Scientist: The target is the transcriptional regulator BetI from Thalassovita: MKEQMTFDPKRRAWLQAMAEHVLREGLRDASLRPLARAAGTSDRMLIYHFGSKDGVISALLLHLAQALTSHLDEALPSGRAETAVAVVEEVRALMQSDLGQGYMRLWFDILSVAAQADGPHRQAGHVLSDLFEGWLQKRLPDPSQASAILTLYEGVLVMDALDLSARADAALDLLD

The starting design is a 64-residue minibinder: SDDNKEIIKKLIERIKELKKQGYNDPMYDFLLEVLEEMLDSGNYSSFVIAFIAYILQSLVEQEQ

In silico complex, binder last:
């Protein structure tokens, strides 16, 4: 007879609600009040269950990283593409979707905080970057280019976000 | 991989030992839940493991 694993369903429900909120609104200032409101609880209850503001943010970012893994598996093609340009264009197209826009906003908010200090945002940035590089290694015709293509894509993302897509297109011409 | 499964088990044992020593931050219970779910599902993402290890190290350092 095995004892059932005990999970706190409130923590899971709260993290799901906070993740949905963050994908809509971003995580720029990491304030607990909007997160608590989204979860239908109080700052005090979040602190009680996650220990601290940093604990809440770390748990939320961990939850989002796990969700991203599942979303990548569902949304992007497997196998190798014919060209690196095709791979970059697949990711550009994904970023035009509602889900992709949510992750794009989250990514920029993570970078903004990570650039200022060590903490859960910087570590989440490392994990998310590693996930994308791993996917690129499986998808690119030349896996050894993954880090370079990842870096080029970040420039494409910035130019697209500024509505300067002609500059993003010029970067892709270098891959031809 | 089998290596990642073993790392998860070691993280679980480390957290349990910390709790016996009086480390009582609620995040320890949350991390145990995540680690146990990973074992049950067979999903041994190296990236998630690395993030958990980072969080754990940060919690321990706060106790100093």
């Amino acid at each position: 007879m095995k004892e059932q694993m005990t999970f706190d369903p409130k923590r899971r429900a709260w993290l799901q609600a906070m993740a949905e909120h963050v994908l809509r609104e971003g995580l720029r200032d990491a304030s607990l009040r909007p997160l608590a409101r989204a979860a239908g609880t109080s700052d005090r209850m979040l602190i009680y269950h996650f220990g601290s503001k940093d604990g809440v943010i770390s748990a939320l970012l961990l939850h989002l990283a796990q969700a991203l893994t599942s979303h990548l598996d569902e949304a992007l093609p497997s196998g190798r593409a014919e060209t690196a340009v095709a791979v970059v264009e697949e990711v550009r197209a994904l970023m035009q979707s509602d889900l992709g826009q949510g992750y794009m906003r989250l990514w920029f908010d993570i970078l903004s905080v990570a650039a200022q200090a060590d903490g859960p945002h910087r570590q989440a940035g490392h994990v998310l970057s590693d996930l994308f590089e791993g996917w690129l290694q499986k998808r690119l015709p030349d896996p050894s280019q993954a880090s370079a293509i990842l870096t080029l894509y970040e420039g494409v993302l910035v130019m697209d976000a500024l509505d300067l897509s002609a500059r993003a297109d010029a970067a892709l011409d270098l891959l031809d | 991989s089998d290596d990642n499964k073993e790392i998860i088990k070691k993280l679980i044992e480390r957290i349990k030992e910390l709790k016996k020593q009086g480390y009582n931050d609620p995040m320890y219970d949350f991390l145990l839940e995540v680690l146990e779910e990973m074992l049950d599902s067979g999903n041994y993402s190296s990236f998630v493991i690395a993030f958990i290890a980072y969080i754990l190290q940060s919690l321990v350092e706060q106790e100093q």

Where do they meet?

Colleague: The binder's helix 2 lies against target F7, R11, L15, F50 and A59. Its helix 3 covers a largely hydrophobic patch around target L61, L62, V127 and L131. All structures and binding outcomes here are computed predictions, not laboratory measurements.

Scientist: What happens with E37Y and I55T together? Binder E37 rests on target F7, and I55 on target S58 and L62.

Colleague: The pair is predicted to diminish binding sharply. Y37 spreads over target E3, Q4, M5 and F7, but T55 only grazes target Q123. Losing hydrophobic cover on L62 may matter, though the substitutions aren't separated.

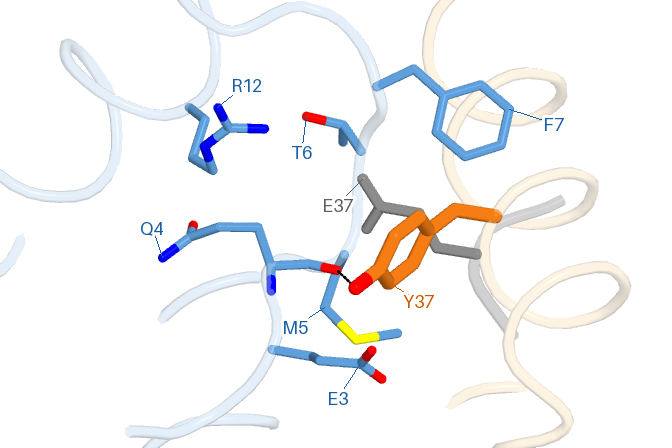
E37Y near target E3, Q4, M5 and F7, with the old side chain gray, the new one orange and target residues blue. Only one of the repeated predictions is pictured each time, with dashes for its possible hydrogen bonds; only those that persist from model to model count as bonds in the text.

Scientist: And P26Q with D40N? In helix 2, P26 sits against target H49, F50 and G51, while D40 brushes target M5.

Colleague: Predicted binding is greatly diminished. Q26 shifts to target Y48 and H49, leaving F50 and G51, and N40 has no lasting contact. Flexible glutamine may fit this spot less well than proline's compact ring.

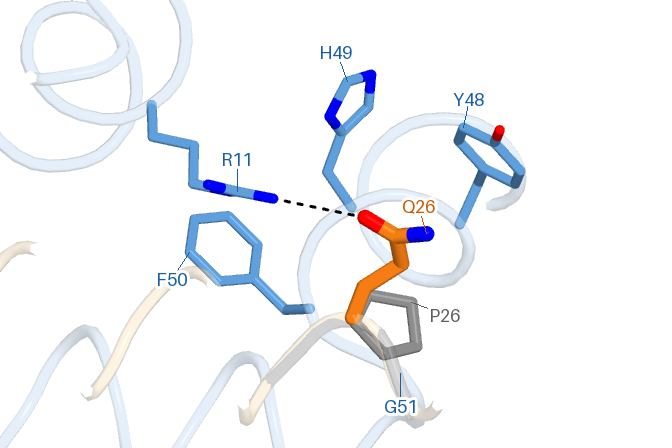
P26Q beside target Y48, H49, F50 and G51.

Scientist: Binder M27 lies on target F50, G55 and A59, and Y54, in helix 3, on target Q123. What about M27D with Y54L?

Colleague: That mutant is predicted to diminish binding severely. It has no reliable docked arrangement, so its contacts can't be read. A charge against that nonpolar patch is plausibly costly, but Y54L could contribute.

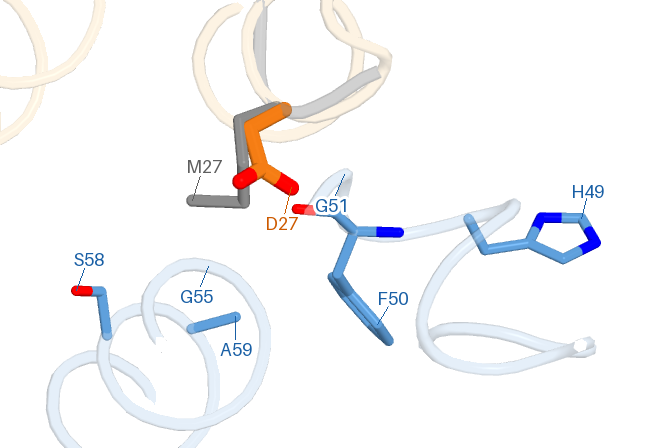
M27D, laid onto the earlier design's pose, near target F50, G55 and A59.

Scientist: Suppose F30Y and F51Y come together. Binder F30 contacts target R11, L15, F50 and A59, while F51 contacts target L61, L62, Q123, A124 and V127.

Colleague: They are predicted to boost binding, and this becomes the working design. Y30 keeps the same partners, and Y51 trades target Q123 for A65. Tyrosine preserves aromatic packing while adding a hydroxyl, but the contacts don't explain the gain or assign it to either substitution.

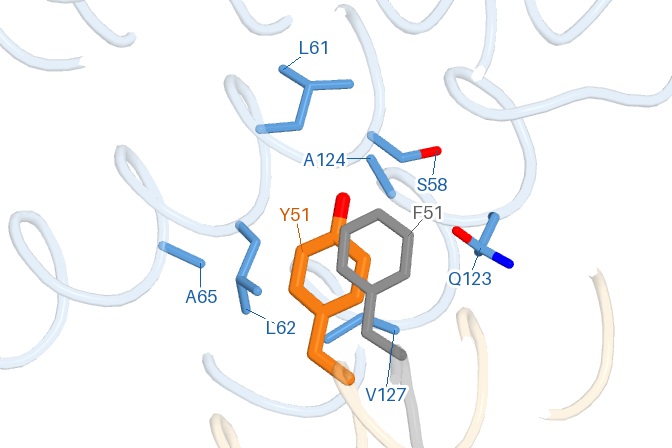
F51Y among target L61, L62, A65, A124 and V127.

Scientist: On that background, how about P26S with I55T? These replace the proline on target H49, F50 and G51 and the isoleucine on target S58 and L62.

Colleague: Expect binding to be much diminished. S26 hydrogen-bonds to the backbone of target Y48 but loses G51, and T55 again leaves S58 and L62. One hydrogen bond apparently can't repay the lost packing.

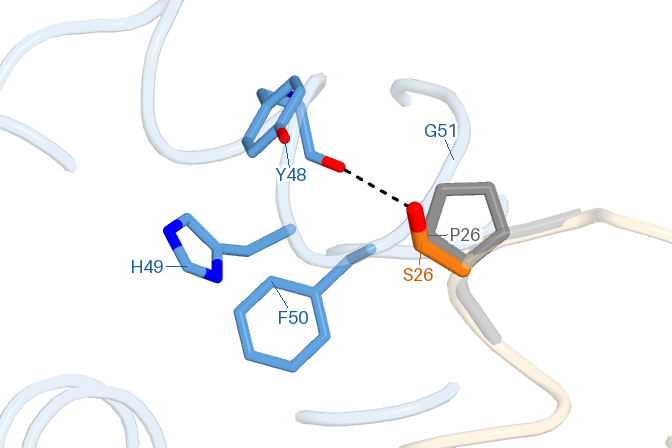
P26S near target Y48, H49, F50 and G51.

Scientist: What of S45N with F47M? Binder S45, in a loop, skims target T69, and F47, in helix 3, now leans on target L131.

Colleague: Predicted binding hardly moves, so neither is kept. N45 settles against T69, and M47 still meets L131, suggesting that this contact needs no aromatic ring.

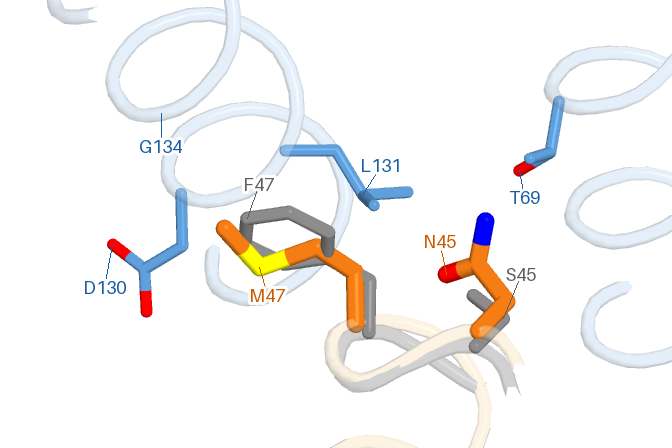
F47M and S45N near target T69, D130 and L131.

Scientist: And F47P alone, replacing that same ring on target L131?

Colleague: The prediction is a boost in binding, and P47 joins the working design. It contacts target V127, D130 and L131. Binder Y51 gains a hydrogen bond to the backbone of target P120, and binder Y54 moves from target V127 onto P120. Proline often suits the start of a helix, and its small ring may let helix 3 seat better.

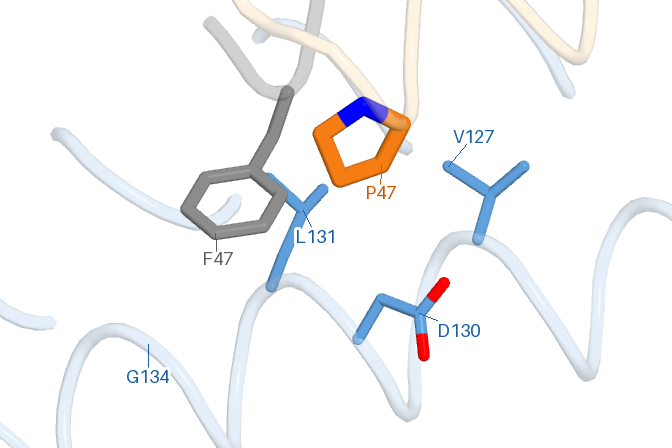
F47P beside target V127, D130 and L131.

Scientist: Binder D25, in the loop before helix 2, grazes target F50 and G51. What does D25N do?

Colleague: It leaves predicted binding about level and isn't retained. N25 is just as peripheral, so the charge seems unimportant.

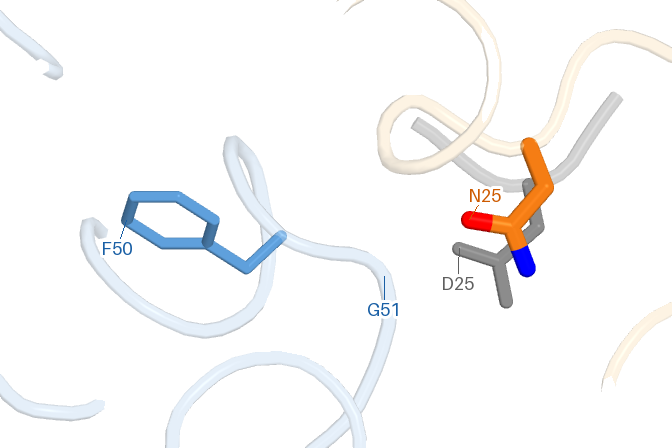
D25N near target F50 and G51.

Scientist: How does L31F fare? That helix 2 leucine only just reaches target L62.

Colleague: The model has it diminishing binding heavily. F31 still makes only glancing contact. Binder Y30 and V48 pick up target L62, but I55 loses it, while binder Y51 and Y54 lose target L61 and P120, respectively. The bulkier ring probably disturbs how the helices sit.

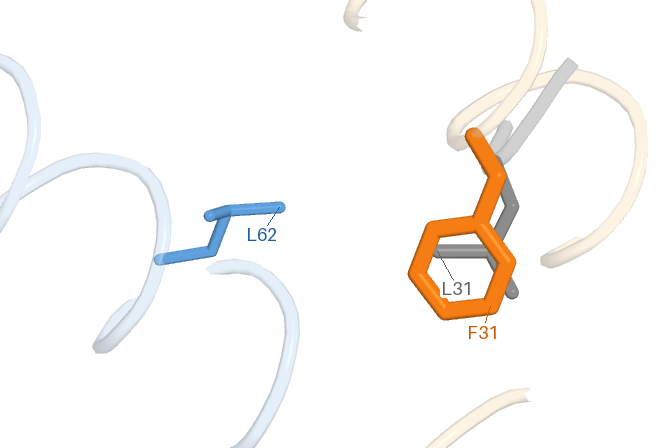
L31F near target L62.

Scientist: Take E33A with Y54S. Binder E33 touches target F7, hydrogen-bonds to the backbone of D8 and forms a salt bridge with R11. Binder Y54 covers target G119, P120 and Q123.

Colleague: Little change in binding is predicted, and the working design stands. A33 loses those contacts, while the backbone of binder S54 and the binder's own S58 hydrogen-bond to target Q123. Either the old contacts are dispensable or the new ones compensate.

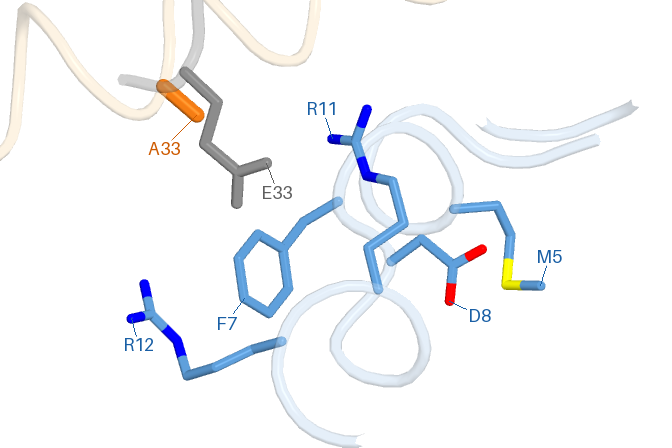
E33A near target F7, D8 and R11.

Scientist: What about I55S by itself, at the contact with target S58 and L62?

Colleague: It is predicted to diminish binding. S55 holds no stable contact with the target. Along with both threonine mutants, this suggests that position 55 needs a sizeable hydrophobic side chain.

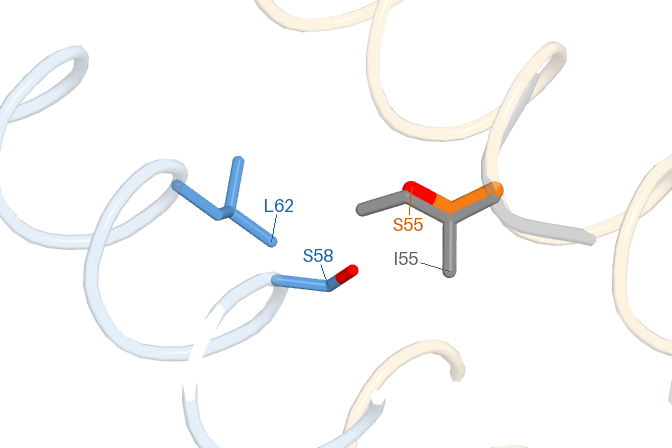
I55S near target S58 and L62.

Scientist: And D29Q? Binder D29, in helix 2, lightly touches target M5 and R11.

Colleague: Predicted binding stays much the same, so D29 remains. Q29 brushes target T6 and R11, probably too loosely to matter.

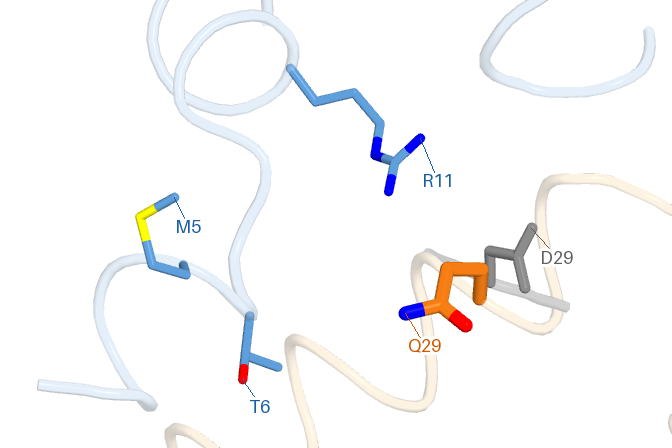
D29Q near target M5, T6 and R11.

Scientist: Consider D25Q with L32D. Binder D25 skims target F50 and G51, and L32, in helix 2, has no regular target partner.

Colleague: Together they are predicted to diminish binding substantially. Neither new residue engages the target, and binder P26 slips from target F50 toward Y48. Aspartate favors helices less than leucine does and may unsettle helix 2, though D25Q can't be excluded.

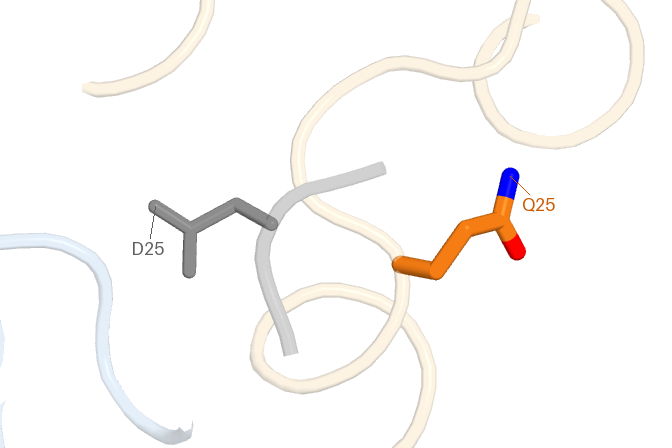
D25Q, with the old binder laid onto the new pose and no target residue close enough to draw.

Scientist: What about D3E with E63D? Neither binder residue, in helices 1 and 3 respectively, stays in touch with the target.

Colleague: The computed effect on binding is negligible, and they aren't adopted. Both keep their charge and remain off the interface, which likely explains it.

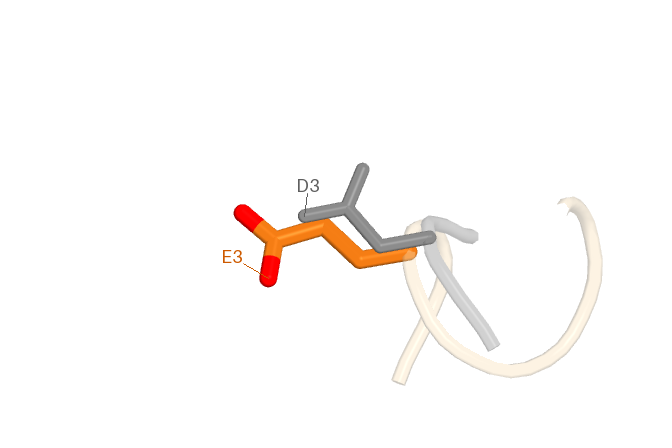
D3E, with no target residue close enough to draw.

Scientist: And E37Q with Y51H? Binder E37 now forms a salt bridge with target R12. Binder Y51 packs against target L61, L62, Q123, A124 and V127 and hydrogen-bonds to the P120 backbone.

Colleague: Diminished binding is the prediction. Q37 keeps a hydrogen bond to R12, while H51 retains only L62 and V127. Smaller, more polar histidine probably fills the pocket poorly, but the lost salt bridge may also count.

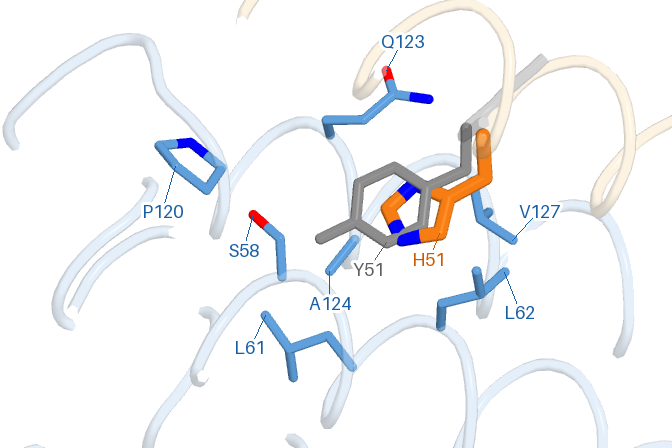
Y51H among target L61, L62, P120 and V127.

Scientist: What does P26T do alone, where proline meets target H49, F50 and G51?

Colleague: It is predicted to diminish binding by a wide margin. T26 hydrogen-bonds to the backbones of target Y48 and H49 but gives up F50 and G51. Every replacement here loses G51, so proline's shape, and perhaps its rigidity, seem to outweigh added hydrogen bonds.

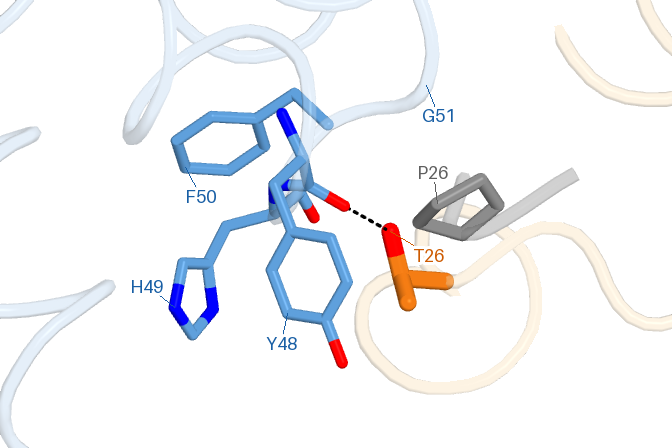
P26T beside target Y48, H49, F50 and G51.

Scientist: Which design comes out best overall?

Colleague: The one carrying F30Y, F47P and F51Y, which is predicted to boost binding greatly over the start, with a confidently modelled interface: SDDNKEIIKKLIERIKELKKQGYNDPMYDYLLEVLEEMLDSGNYSSPVIAYIAYILQSLVEQEQ

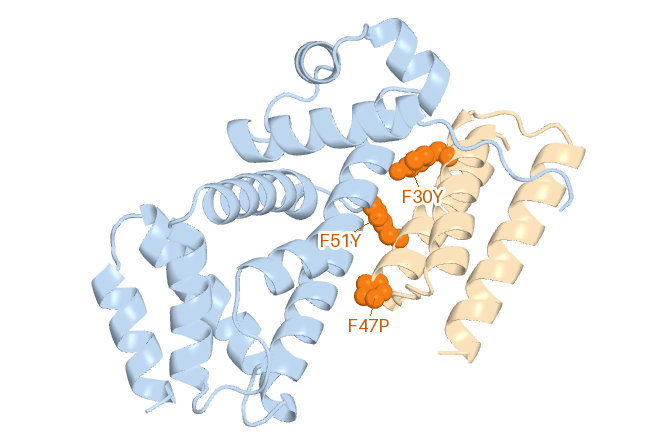
The final complex, with the target pale blue, the binder pale orange and side chains that differ from the start as orange spheres.

Scientist: So what does this target want from a binder?

Colleague: The predictions favor close, mostly nonpolar packing from two helices. In helix 2, that means proline at 26 against target H49, F50 and G51, with M27 and Y30 around target F50 and A59. In helix 3, it means proline at 47 on target V127 and L131, tyrosine at 51 between target L62 and V127, and isoleucine at 55 on target S58 and L62. The two tyrosines are supported only as a pair.

Binder E33 and E37 pair with target R11 and R12, though neither is shown to be essential, and peripheral positions such as 3, 29 and 63 tolerate mild changes. The predictions argue against polar replacements at 26 or 55 and extra bulk at 31. Less certainly, since they come only in combinations, they disfavor aspartate at 27 or 32 and histidine at 51.